Designing a nanobody against a Vogesella DUF4376 protein

The target is a DUF4376 domain-containing protein from Vogesella sp. EB. Its site combines helices, short strands and loops, with many alanines and valines among polar residues.

Target sequence: MTRQQFGAARAAKLAELERDCSNAIIAGFASAALGNVHTYPAKDTDQQNLASSVLSSLMPNLPIDWATPFWCADENGNWAMRPHSATQIQQVGIDGKSAIIVAIQCKAVLEATMMAIDLYAPDATERLEAIKWPA

Starting nanobody: QVQLQESGGGVVGPGGSLRLACAFSGRINIIVLVAWFRQTPGEERDFVAAIQMVSGSPSYGDFVEGRFTITRDNAKNTVNLQMNFLKPEDTADYYCAATPLGRPLYRFAYWGQGTQVTVSS

All structures and binding outcomes here are predicted, not measured. Numbering is sequential along each chain and follows no antibody scheme. Each round makes substitutions in the template, the best nanobody so far.

Q: What happens on changing isoleucine 31 to phenylalanine, serine 57 to aspartate and arginine 103 to asparagine, one in each CDR?

A: The combination is predicted to be strongly deleterious. Ile31 only grazes target Val102, Ser57 skims target Gln91 and Ile94, and Arg103 has no stable partner. The variant cannot be placed reliably, which those faint contacts do not explain.

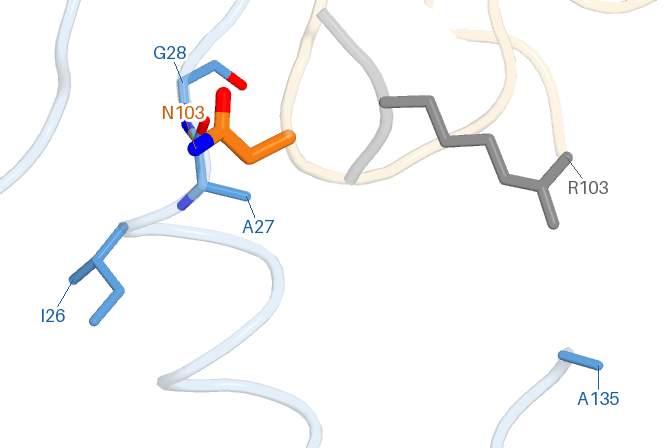
Arginine 103 (gray) to asparagine (orange), with target Ile26, Ala27, Gly28 and Ala135 in blue. Only one of the repeated predictions is pictured each time, with dashes for its possible hydrogen bonds; the text follows the consensus of the predictions, so the two can differ.

Q: What about tyrosine 106 to serine in CDR3?

A: The modelled interface improves, and this becomes the template. Tyrosine rests against target Thr39. Serine hydrogen-bonds to Thr39 and the target's Asp74 backbone and contacts target Glu75, suggesting that a small polar group fits this edge more closely.

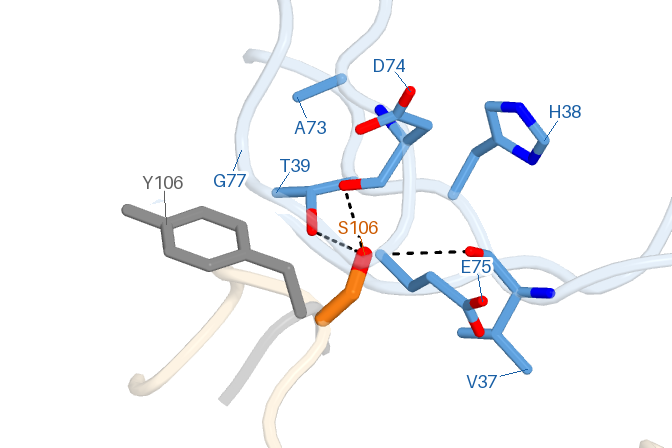
Tyrosine 106 to serine, with target Thr39, Asp74 and Glu75.

Q: How does glycine 102 to glutamate in CDR3 fare?

A: It is predicted to bind far worse. Glycine brushes target Ala24 and Ala27, whereas the glutamate variant has no dependable pose. A long, charged side chain may sit badly beside these alanines.

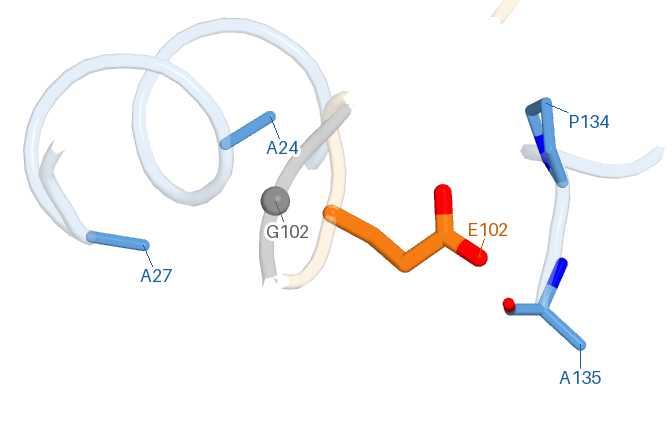
Glycine 102 to glutamate, with target Ala24 and Ala27.

Q: And phenylalanine 108 to tyrosine, also in CDR3?

A: This is expected to reduce affinity sharply. Both rings lie against target Val37, so the contacts offer no explanation, though burying the added hydroxyl could be costly.

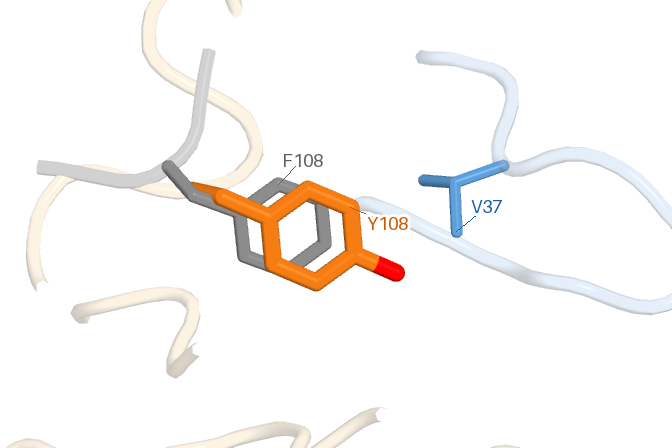
Phenylalanine 108 to tyrosine, with target Val37.

Q: What does glutamine 52 to histidine do in CDR2?

A: It gives a poorer predicted binder. Glutamine contacts target Asp95 and Ser98. Histidine hydrogen-bonds to the target's Asp95 and Ala30 backbone, and binder Arg107 reaches target Glu75. However, the Ser98 contact and binder Ser106's backbone bond to target Thr39 disappear, perhaps outweighing those gains.

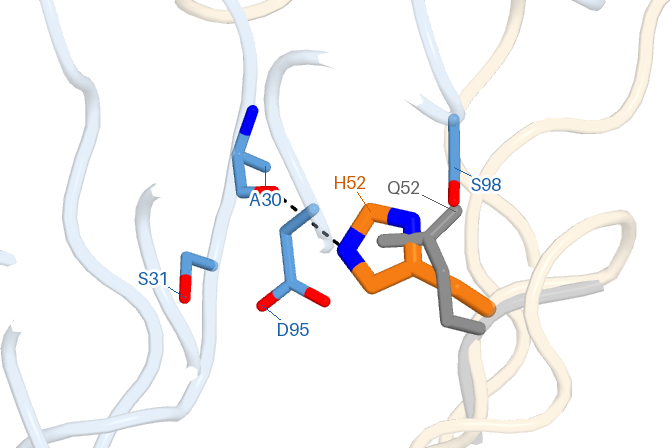
Glutamine 52 to histidine, with target Ala30, Asp95 and Ser98.

Q: What if leucine 33 to valine in CDR1 joins serine 55 to lysine and serine 59 to phenylalanine in CDR2?

A: The modelled interface deteriorates severely. In the template, Leu33 meets target Ala30 and Val37, Ser55 grazes target Ile94 and Ser98, and Ser59 sits against target Ala32. No reliable pose remains, and no single substitution can be blamed.

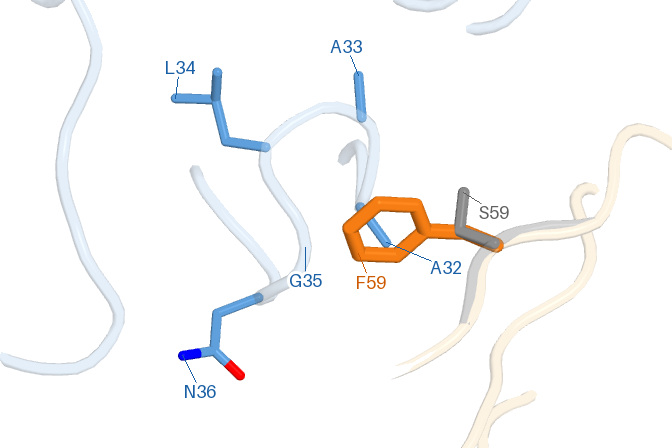
Serine 59 to phenylalanine, with the target stretch from Ala32 to Asn36.

Q: How does serine 59 to aspartate do alone?

A: It is predicted to bind worse. Aspartate keeps the contact with target Ala32 and adds target Gln91, but lies near the target's Asp95, which probably repels it. Binder Gln52 gains a hydrogen bond to the target's Ala30 backbone, while binder Ser106 loses its backbone bond to target Thr39.

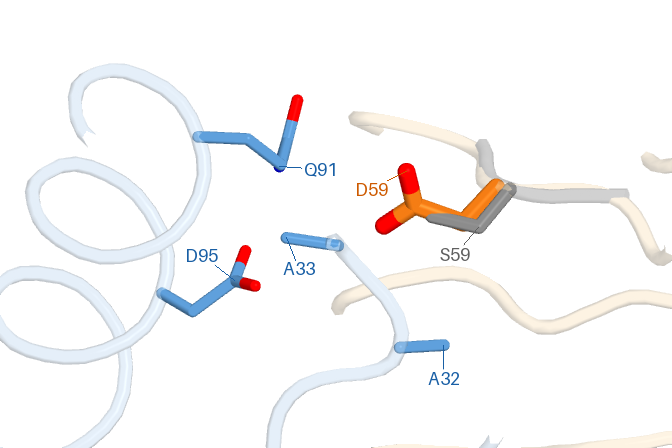
Serine 59 to aspartate, with target Ala32, Gln91 and Asp95.

Q: And serine 59 to methionine?

A: A large loss of affinity is expected. Serine's contact with target Ala32 gives way to an uncertain pose. Methionine is uncharged, so size is a plausible cause.

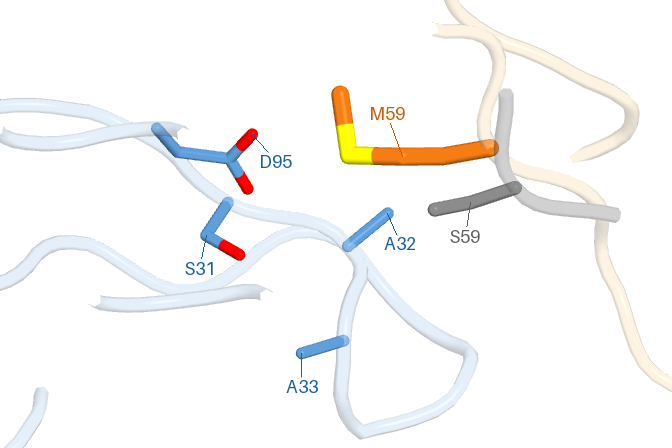
Serine 59 to methionine, with target Ser31, Ala32, Ala33 and Asp95.

Q: What comes of leucine 33 to methionine in CDR1?

A: It is predicted to be beneficial and joins the template. Leucine touches target Ala30 and Val37. Methionine keeps only Val37, while binder Gln52 gains a hydrogen bond to the Ala30 backbone. The flexible side chain may let its neighbours settle.

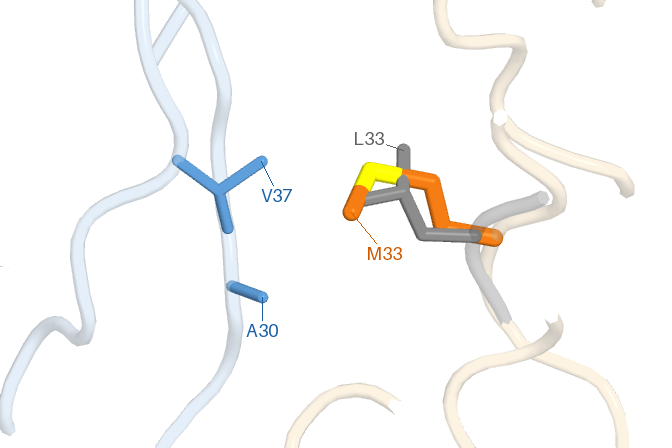
Leucine 33 to methionine, with target Ala30 and Val37.

Q: How does this template take serine 59 to isoleucine?

A: The variant is a much poorer predicted binder. Isoleucine contacts target Gln91 as well as Ala32, but binder Gln52 loses its bond to target Ala30. As with the other replacements here, extra bulk seems unwelcome.

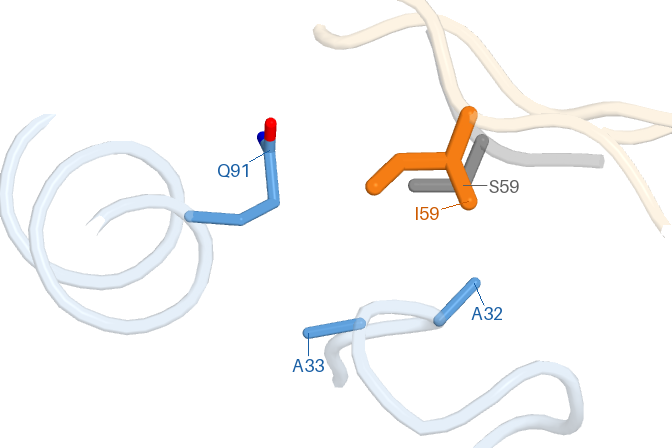
Serine 59 to isoleucine, with target Ala32, Ala33 and Gln91.

Q: What about arginine 27 to methionine in CDR1?

A: It is predicted to be neutral, so the template keeps arginine. Either side chain leans on target Pro134, which apparently needs no charge. Binder Arg107 gains a hydrogen bond to target Thr39 as binder Arg103 loses one to the target's Ala135 backbone.

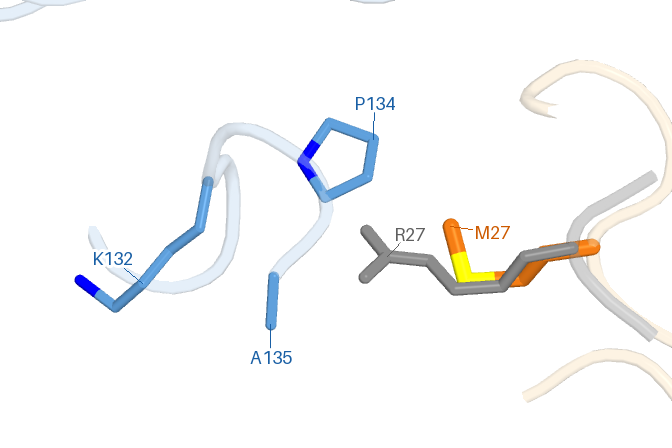
Arginine 27 to methionine, with target Lys132, Pro134 and Ala135.

Q: What does arginine 103 to aspartate do in CDR3?

A: Predicted binding is about the same, and arginine stays. Its hydrogen bond to the target's Ala135 backbone is lost and aspartate finds no lasting partner, so that bond seems to contribute little.

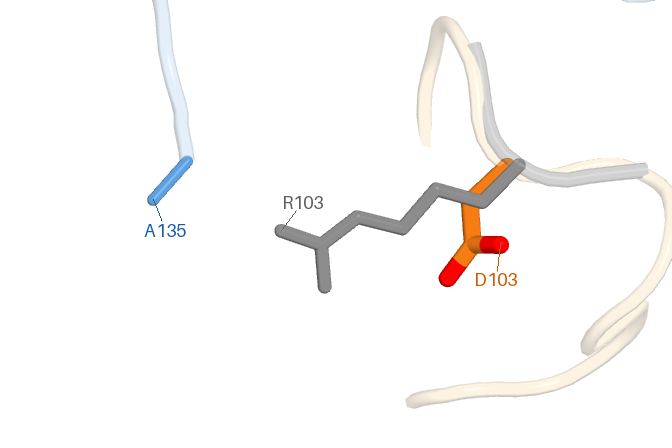
Arginine 103 to aspartate, with target Ala135.

Q: And leucine 101 to valine, in the same loop?

A: This is expected to enhance affinity and is carried forward. Leucine contacts target Ala24, Val102, Ala103, Cys106 and Trp133, while valine retains only Val102 and Ala103. The shorter side chain may fit this hydrophobic patch with less strain.

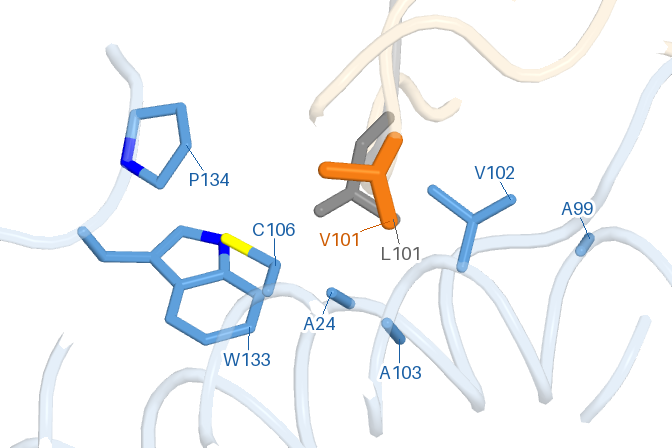
Leucine 101 to valine, with target Ala24, Val102, Ala103, Cys106 and Trp133.

Q: How does arginine 107 to methionine in CDR3 fare?

A: Expected affinity hardly changes, and the template stands. Arginine skims target Glu75, whereas methionine lies along target Val37, His38 and Thr39, and binder Ser55 gains a hydrogen bond to target Ser98. Added contacts do not guarantee a predicted gain.

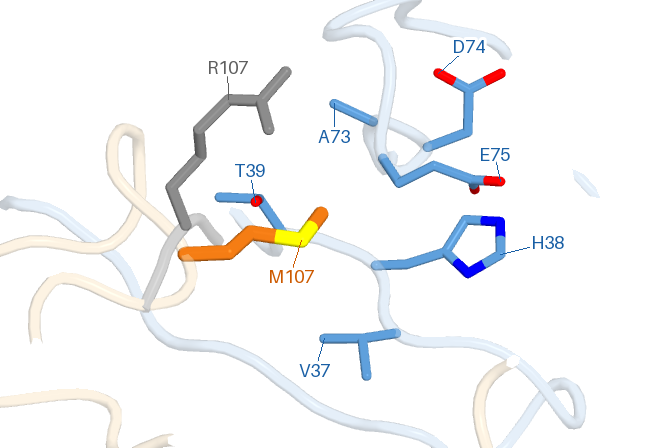
Arginine 107 to methionine, with target Val37, His38, Thr39 and Glu75.

Q: What comes of isoleucine 30 to leucine in CDR1?

A: The modelled interface deteriorates. Both isomers rest on target Pro134, so the contacts leave the loss unexplained. Isoleucine's branching near the backbone may better suit the loop.

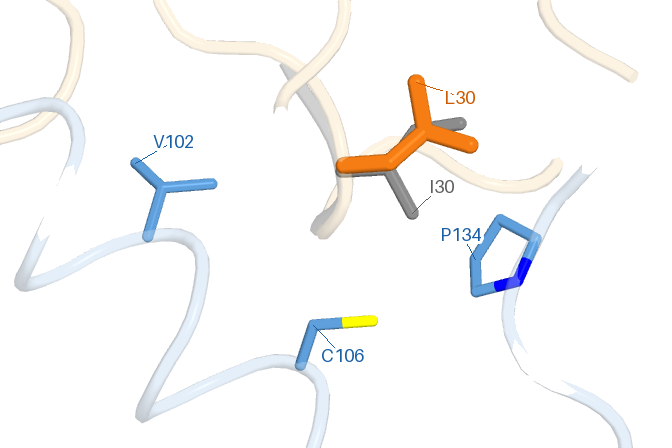
Isoleucine 30 to leucine, with target Val102, Cys106 and Pro134.

Q: What if glutamine 52 to arginine in CDR2 accompanies valine 101 to leucine and proline 104 to glycine in CDR3?

A: Together they are predicted to be highly deleterious. In the template, Gln52 hydrogen-bonds to target Asp95, Val101 meets target Val102 and Ala103, and Pro104 touches target Ala27. The variant has no trustworthy pose. It undoes an earlier gain at position 101, but this round cannot apportion the loss.

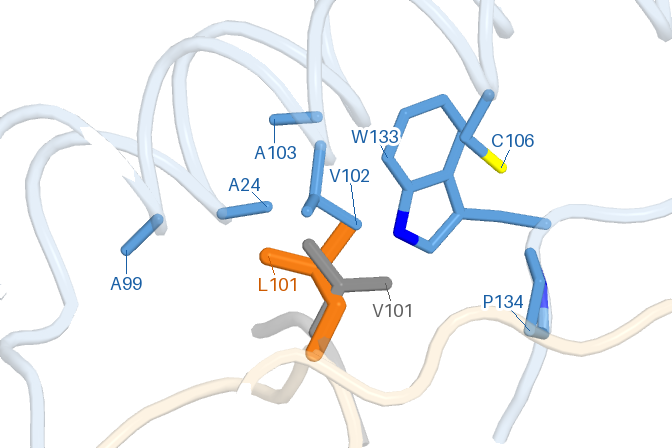
Valine 101 to leucine, with target Val102, Ala103, Cys106 and Trp133.

Q: What about serine 106 to asparagine in CDR3?

A: The substitution is predicted to be neutral and is not kept. In this template serine only brushes target Thr39, and asparagine makes no consistent contact, so there seems little to lose.

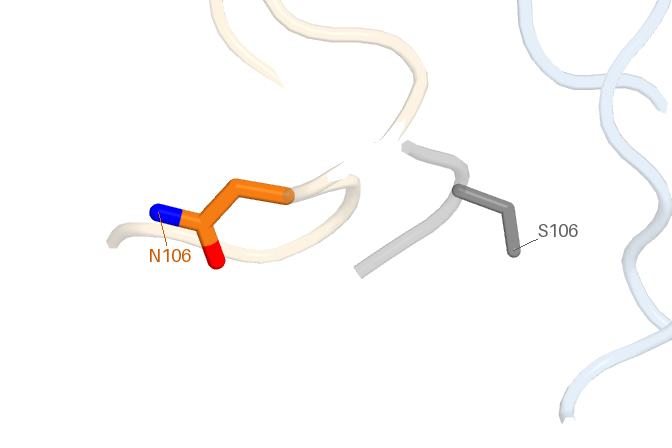
Serine 106 to asparagine, with no target residue near enough to draw.

Q: What happens with serine 55 to asparagine in CDR2, plus glycine 102 to asparagine and proline 104 to glycine in CDR3?

A: The variant is predicted to bind better and becomes the template. Asn55 hydrogen-bonds to target Ser98, which serine only grazes. Position 102 shifts its light contacts from target Ala24 and Ala27 to Ala24, Trp133, Pro134 and Ala135, and Gly104 touches target Ala27 more faintly than proline. Binder Val101 gains target Cys106, while binder Ser106 bonds to the target's Gly28 backbone and meets its Phe29. CDR3 may be resettling, but no substitution can be credited alone.

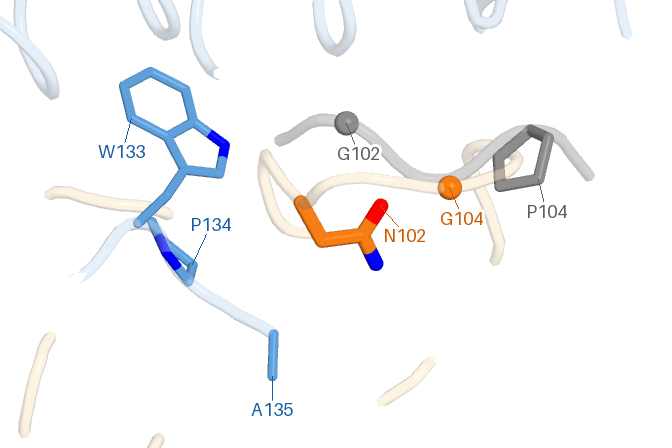
Proline 104 to glycine and glycine 102 to asparagine, with target Trp133, Pro134 and Ala135.

This last template is the best design and a far better predicted binder than the start. It carries Met33, Asn55, Val101, Asn102, Gly104 and Ser106.

Final nanobody: QVQLQESGGGVVGPGGSLRLACAFSGRINIIVMVAWFRQTPGEERDFVAAIQMVNGSPSYGDFVEGRFTITRDNAKNTVNLQMNFLKPEDTADYYCAATPVNRGLSRFAYWGQGTQVTVSS

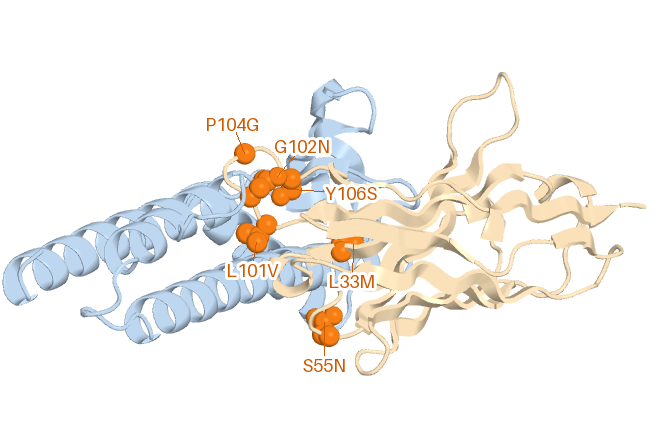
The final complex, with the target pale blue, the binder pale orange and the substituted side chains as orange spheres.

For this target, the predictions favor closely fitted hydrophobic side chains. Binder Val32, Val54 and Val101 cover the target helix from Ser98 to Cys106, with valine preferred over leucine at 101. Binder Phe47 and Phe108 meet target Val37, Met33 lies on target Ala30, and Ile30 on target Pro134. Binder positions 32, 47 and 54 are never varied, so their preferences remain untested.

Around these, the predictions favor modest, uncharged polar residues: Gln52 at target Asp95, Asn55 at target Ser98, Ser59 at target Ala32, and serine or asparagine at 106. Binder positions 27, 103 and 107 tolerate the single substitutions tried, although Arg103 forms a salt bridge with target Asp20 in the final model. The predictions argue against enlarging binder Ser59, and against glutamate at 102, tyrosine at 108, histidine at 52 and leucine at 30.